The site addressed here, on an HxlR family transcriptional regulator from Bacteroidota, posed a problem of mixed chemistry. Its helices, strands and loops placed nonpolar side chains beside charged groups and exposed backbone, so a binder had to cover the former without leaving the latter short of polar partners.

The target sequence was: MATQVKLSSSNAYNLTVLAASCNVNDILKAISPRWKMQILCKISSGTSQFSRLKDLFPTLSDQILGKRLAELVTEELVIKKQVPGTVPLQTSYIATPKGMALMEIMDQLHEWGEKEW

The starting nanobody (VHH) sequence was: QVQLVESGGALVQPGGSLRLSCAASGFTSSYYMMSWYRQAPGKEREWVAAIYSYNGGTSYEDSVKGRFTISRDDARNTVYLQMNSLKPEDTAVYYCARAEYEEGEFYDYWGQGTQVTVSS

A model of the two together, with the target as the first chain:
Amino acid sequence: MATQVKLSSSNAYNLTVLAASCNVNDILKAISPRWKMQILCKISSGTSQFSRLKDLFPTLSDQILGKRLAELVTEELVIKKQVPGTVPLQTSYIATPKGMALMEIMDQLHEWGEKEW
Amino acid sequence: QVQLVESGGALVQPGGSLRLSCAASGFTSSYYMMSWYRQAPGKEREWVAAIYSYNGGTSYEDSVKGRFTISRDDARNTVYLQMNSLKPEDTAVYYCARAEYEEGEFYDYWGQGTQVTVSS
Repeated sequence: MATQVKLSSSNAYNLTVLAASCNVNDILKAISPRWKMQILCKISSGTSQFSRLKDLFPTLSDQILGKRLAELVTEELVIKKQVPGTVPLQTSYIATPKGMALMEIMDQLHEWGEKEW
Repeated sequence: QVQLVESGGALVQPGGSLRLSCAASGFTSSYYMMSWYRQAPGKEREWVAAIYSYNGGTSYEDSVKGRFTISRDDARNTVYLQMNSLKPEDTAVYYCARAEYEEGEFYDYWGQGTQVTVSS
């Protein structure tokens, strides 16, 4: 007969706490890719167009910039919009309130790190 | 009822200046982006400048950078486009646009446009 595990044991409680800690680590992993937060920072400051973002990151390939932008859109930190009537068709990236809130957290983390780390 | 009303378009000589205004009314969101677009006769509409409501961040199309300035007056719910050193190629109908954030989406609103003509 296999050993049964108590459903209300302290081990189950610890796994619940560890799951919450893993959520924070998943967030940190999601924001750590190179250039990702720097690109979000520029978008949140008003730089909305791919070509302008390329100018700000001259050593960044179009492929990597496009990948970071796609990640930001998928995570709802920015919204990608087409501008009707433009030739060539212009694409605009606009920071969401979620993206702006993340940038405020990043600013606080930066300030904390300057003082304490 | 939401509304965007542009004004300030005029006929000016090359090298002149104009200030366009875009008065917004009926909007309830504090999270939006205001933009200016322009459309010259026989051409496609093109983006000119933008300003975020949240942090005042601005951006400009290359051909107007250094000559045009977008700004905002929250007390009057009005966005401005200061246009200096005007050139004949700046001749266009200028449109104010607002991308307003609401429930996970940006909704676009457009004014009717104001005519700017730069001619010697």

All structures and outcomes were computed, and none was confirmed by experiment. Residues were numbered sequentially along each chain, without an antibody scheme. Each design was made from, and compared with, the parent sequence, meaning the best design up to that point.

The first design combined Y31I and M33V in CDR1. Y31 had hydrogen-bonded to the backbone of target A95 and T96 and rested against P97 and M100, while M33 touched target I94. Following these substitutions, the complex was predicted to be less stable. No reliable binding geometry emerged, although isoleucine could not have supplied the tyrosine's hydroxyl.

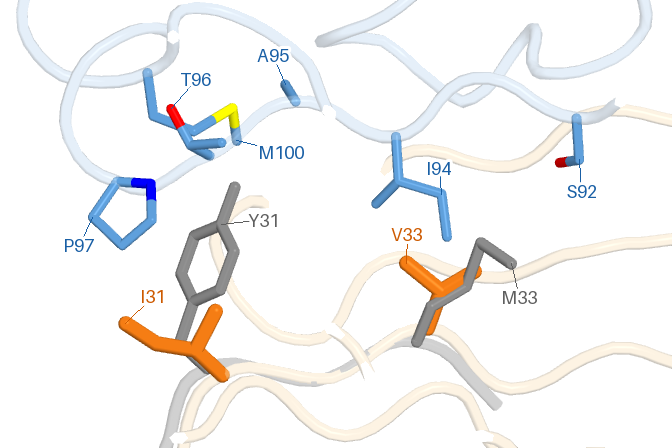
Y31I and M33V near target I94, A95, T96 and P97, with old side chains gray, new ones orange and target residues blue. Here and below, any dashes link polar atoms that lie close in one sampled model; the text counts only contacts that most of the models share.

Y52R replaced a CDR2 tyrosine that hydrogen-bonded to the backbone of target I43 and A95 and lay against S44, G46 and I94. Modeling suggested that the binder lost much of its affinity. Its placement was uncertain, but a long, charged side chain may have been hard to accommodate there.

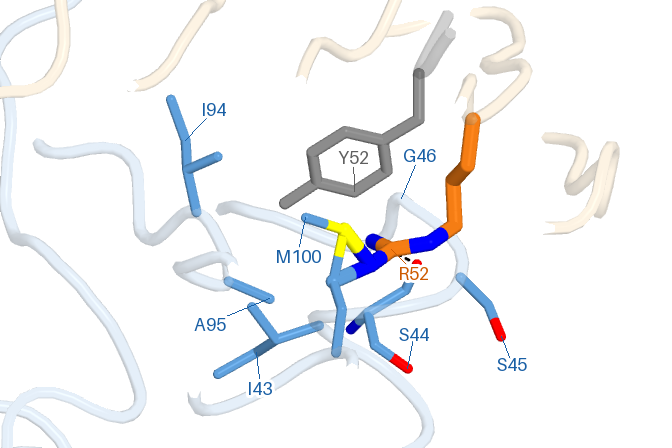
Y52R beside target I43, S44, I94 and A95.

Y31I and Y52I together replaced both tyrosines that bonded to the backbone of target A95. The pair was expected to weaken the complex greatly. No dependable pose was obtained, and the loss could not be divided between the substitutions.

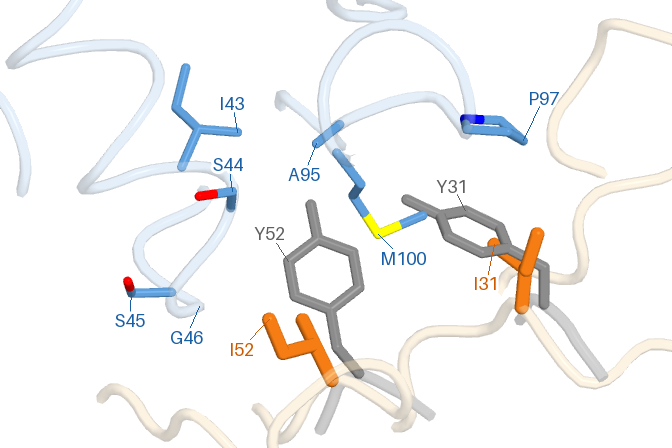
Y31I and Y52I with target I43, A95, P97 and M100.

N55Y altered a CDR2 asparagine that bonded to the backbone of target S44 and touched M100. The predicted consequence was much weaker binding. The new contacts could not be established, though the rigid ring perhaps fitted poorly against the target helices.

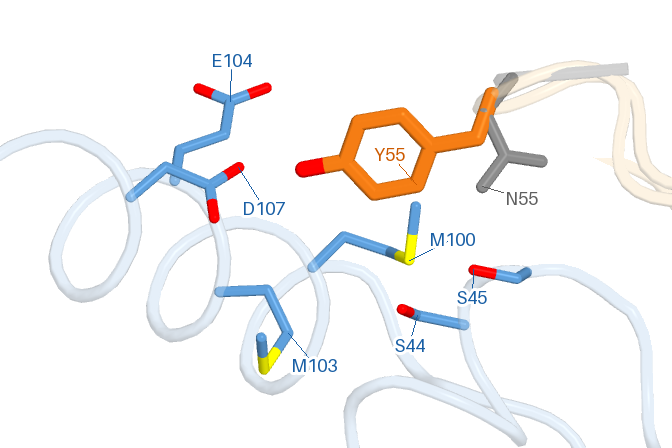
N55Y, laid onto the parent pose, near target S44, M100 and E104.

Y52N was paired with T58P, changing the tyrosine between target I43 and A95 and a CDR2 threonine whose backbone bonded to that of target S45. In predicted binding, this was neither a gain nor a loss, and the parent sequence was kept. N52 only grazed target S44 and M100, and P58, lacking an amide hydrogen, scarcely met target S45. Binder Y31 also lost its bond to target T96. These losses left the neutral result unexplained.

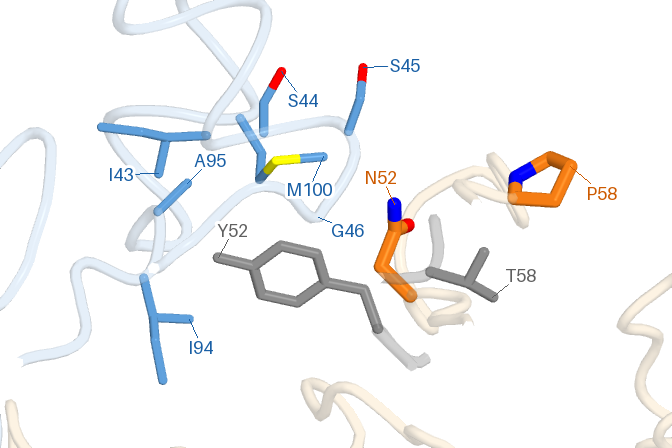
Y52N and T58P beside target S44, S45 and M100.

F106L exchanged a CDR3 ring that lay on target strand residues I79, K81 and I94. After this substitution, the modeled complex was far less stable. The binder could not be placed reliably; leucine presumably covered this patch less well than a broad, flat ring.

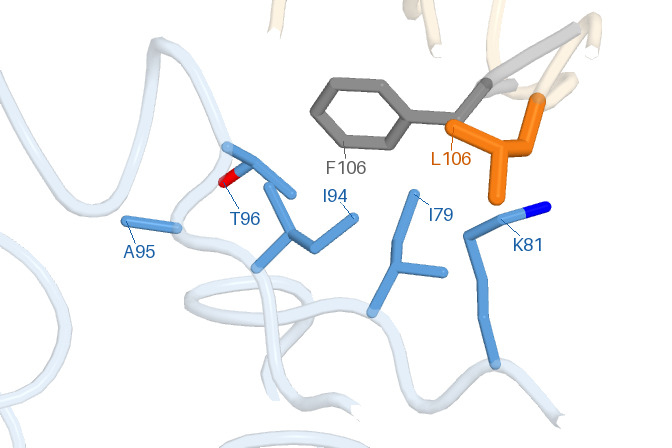
F106L, superimposed on the parent pose, with target I79, K81 and I94.

Y52N was then made alone, again removing the ring that reached target I43, I94 and A95. Modeling suggested that the binder retained its affinity, and the parent sequence stood. N52 made only glancing contacts, but its neighbors adjusted: binder M33 moved from target I94 to G46, binder S59 bonded to the backbone of target S45, and binder F106 reached target A95. These shifts may have offset the losses, which included the bond from binder Y31 to target T96.

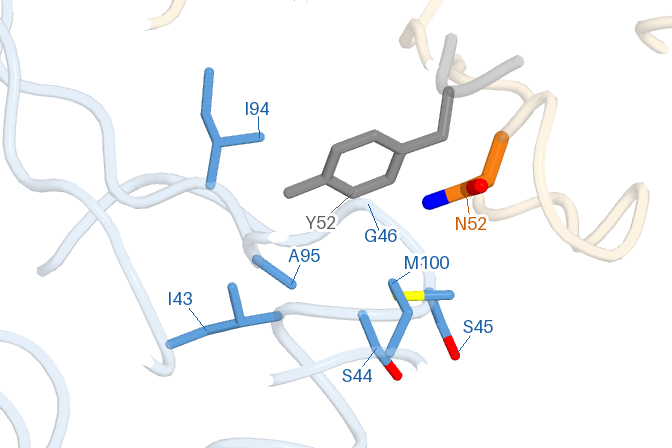
Y52N among target I43, S44, A95 and M100.

Y31F and Y52G removed the hydroxyl facing target A95 and T96 and the whole side chain lying on target S44, G46 and I94. They were expected to weaken the complex severely, and no trustworthy pose resulted. Lost hydrogen bonds, a cavity or a looser CDR2 could each have contributed.

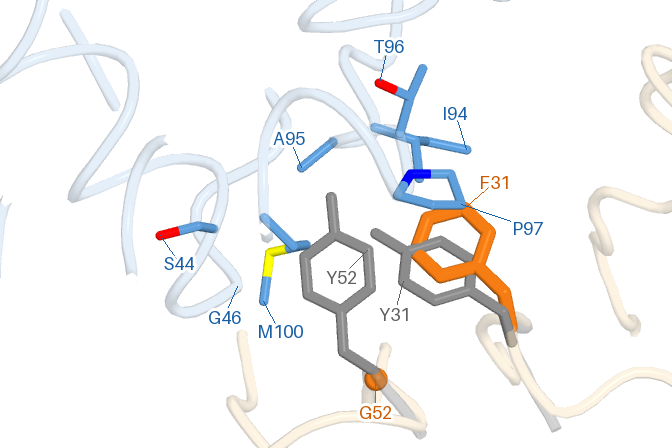
Y31F and Y52G, laid onto the parent pose, near target G46, I94, A95 and T96.

S59N and F106Y changed a CDR2 serine bonded to the backbone of target G46 and the ring covering target I79, K81 and I94. The computed consequence was weakened binding. With the geometry unresolved, either crowding at the target loop or a hydroxyl on a largely nonpolar patch was a plausible cause.

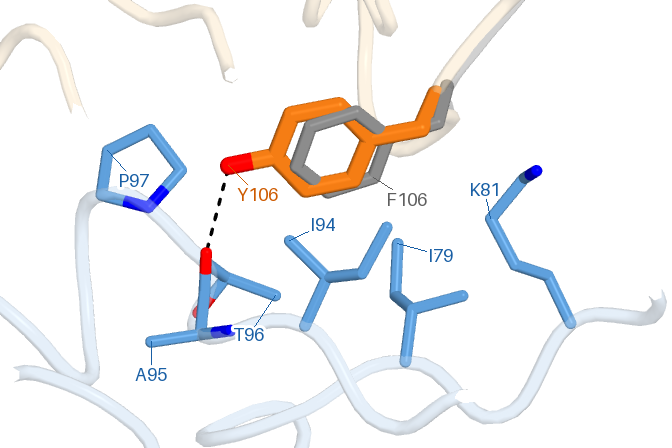
F106Y beside target I79, K81 and I94.

Y31F and M33E altered the CDR1 residues that contacted the target from I94 to P97. In predicted binding, this was a step backward from the parent sequence. No pose was secure, but the missing hydroxyl or a charge beside target I94 may have been costly.

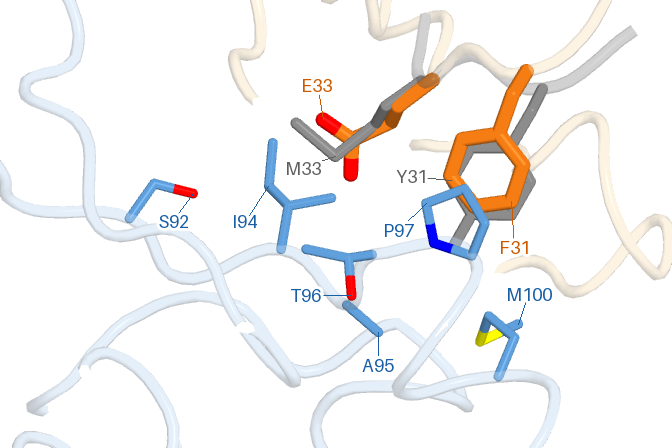
Y31F and M33E with target I94, A95, T96 and P97.

N55V replaced the asparagine that met target S44 and M100. Following this substitution, the complex was predicted to be much less stable. Its arrangement was unclear; valine, like tyrosine, may have offered no well-placed polar group in return for the lost hydrogen bond.

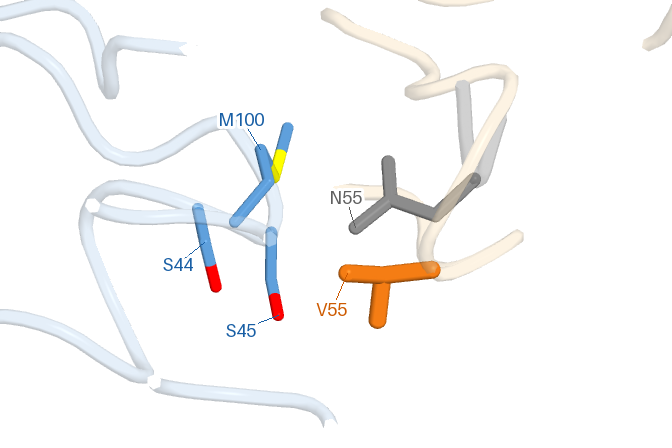
N55V near target S44, S45 and M100.

N55R and T58H changed the residues bonded to the backbone of target S44 and S45, respectively. Modeling suggested that the binder gained affinity, and this design became the parent sequence. R55 gave up the bond to target S44, extending along M103 and E104 to form a salt bridge with D107, while H58 kept the backbone bond to target S45. Charge pairing with the acidic helix was the likely benefit, although neither substitution was tested alone.

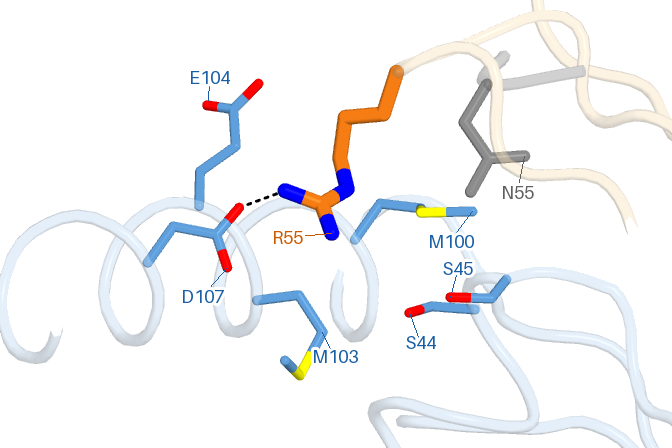
N55R with target M103, E104 and D107.

M33E and R55N next replaced the methionine on target I94 and the arginine paired with target D107. The combination was expected to weaken the complex greatly. E33 hardly reached target I94, N55 touched only target M100, and binder Y52 and F106 lost some packing. The missing salt bridge and reduced nonpolar contact probably both mattered.

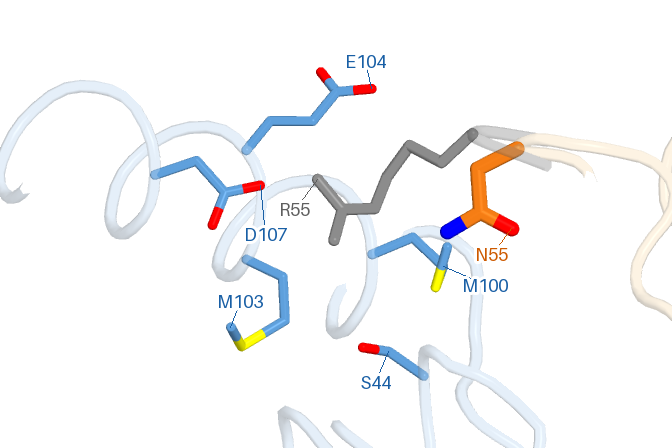
R55N beside target M100, E104 and D107.

G57R added a side chain where a CDR2 glycine had merely brushed target S44 and S45. The predicted consequence was strengthened binding, and the substitution was carried forward. R57 hydrogen-bonded to both serines, lay against target M100 and took over the salt bridge to target D107 from binder R55. In the binder framework, Y37 gained a bond to target Q49. The arginine apparently filled unused space with groups suited to both the serines and the acid.

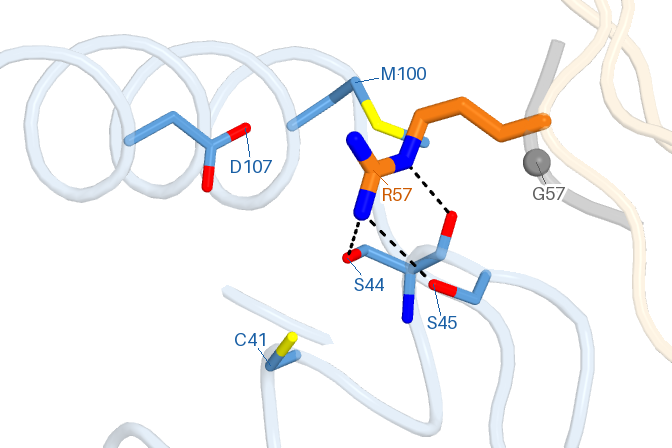
G57R among target S44, S45, M100 and D107.

R57Y and S59D replaced that arginine, with its links to target S44, S45 and D107, and a serine that now ran along target S45, G46 and T47. In computed binding, the design fell behind the parent sequence. D59 preserved the serine's contacts, whereas Y57 touched target M100 and bonded to E104. Loss of the arginine's polar network seemed the likelier cause, though the added negative charge could not be excluded.

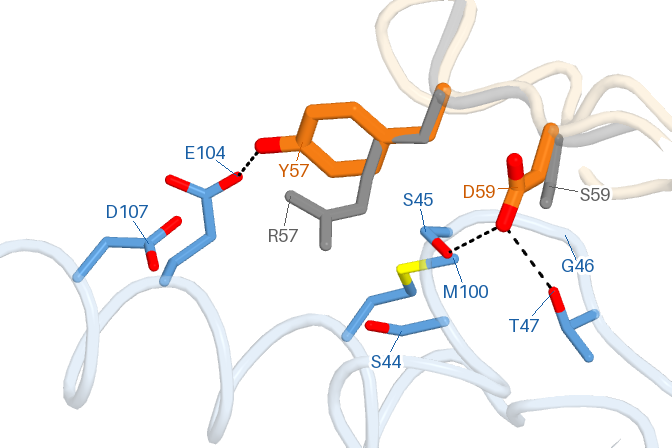
R57Y and S59D with target S45, T47, M100 and E104.

Y54F and R57G removed a CDR2 hydroxyl bonded to target E104 and the side chain spanning target S44, S45 and D107. Following these substitutions, the modeled complex was far less stable. F54 lay on target M100 and E104 without a hydrogen bond, and G57 made little contact, although binder R55 returned to target D107. The drop exceeded the earlier gain from G57R, suggesting that the hydroxyl also contributed.

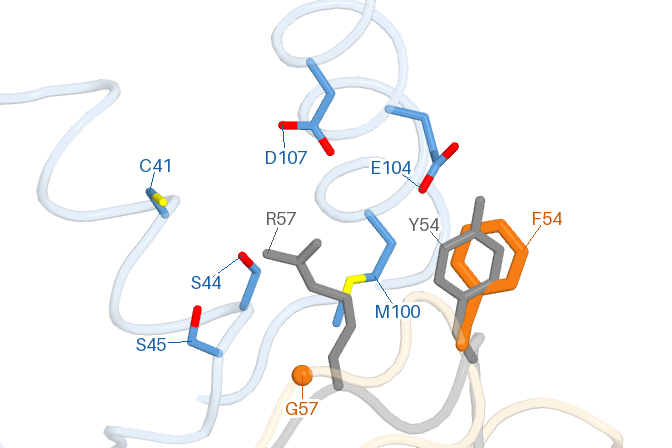
Y54F and R57G near target S44, M100, E104 and D107.

D108K reversed the charge of a CDR3 aspartate that formed a salt bridge with target K81. Modeling suggested that the binder lost affinity. K108 only skimmed target V83 and S92, and binder R57 lost its bond to target S45. Binder E105 paired with target K81 instead, but apparently did not compensate fully.

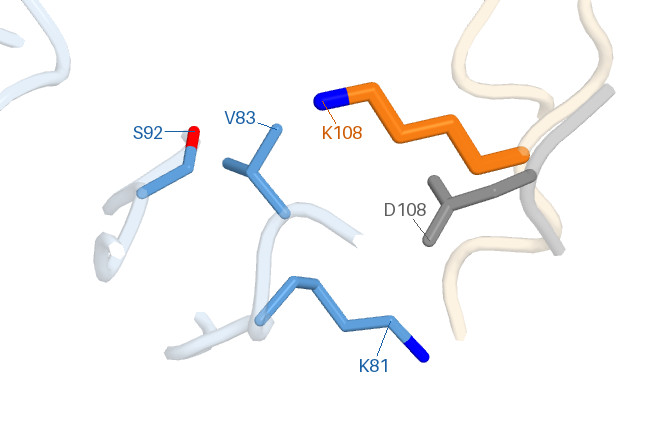
D108K beside target K81, V83 and S92.

The best design overall carried N55R, G57R and T58H. It was predicted to bind far better than the starting nanobody, with moderate confidence in the modeled interface.

Its sequence was: QVQLVESGGALVQPGGSLRLSCAASGFTSSYYMMSWYRQAPGKEREWVAAIYSYRGRHSYEDSVKGRFTISRDDARNTVYLQMNSLKPEDTAVYYCARAEYEEGEFYDYWGQGTQVTVSS

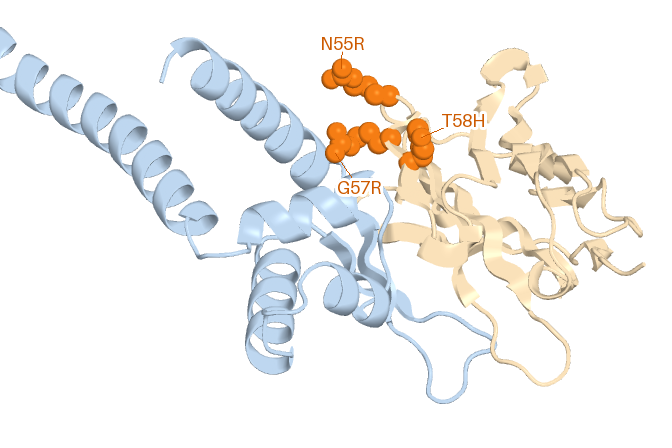
The final complex, with the target pale blue, the binder pale orange and the side chains that differ from the start as orange spheres.

Taken together, the predictions favored long, positively charged CDR2 side chains facing the target's acidic helix. In the final model, binder R57 paired with target D107 and bonded to S44 and S45, while binder R55 and the hydroxyl of Y54 engaged target E104. Binder H58 and S59 held target S45 through their backbones. The predictions also favored keeping binder F106 on the patch around target I79 and I94, and an acid at binder position 108 opposite target K81. Binder Y31 and M33 appeared worth retaining, though they were changed only in combinations, and binder position 52 accepted tyrosine or asparagine. The substitutions to avoid, on the predictions for single changes, were arginine at 52, valine or tyrosine at 55, leucine at 106 and lysine at 108. Added positive charge was thus favored only where it could reach an acidic partner.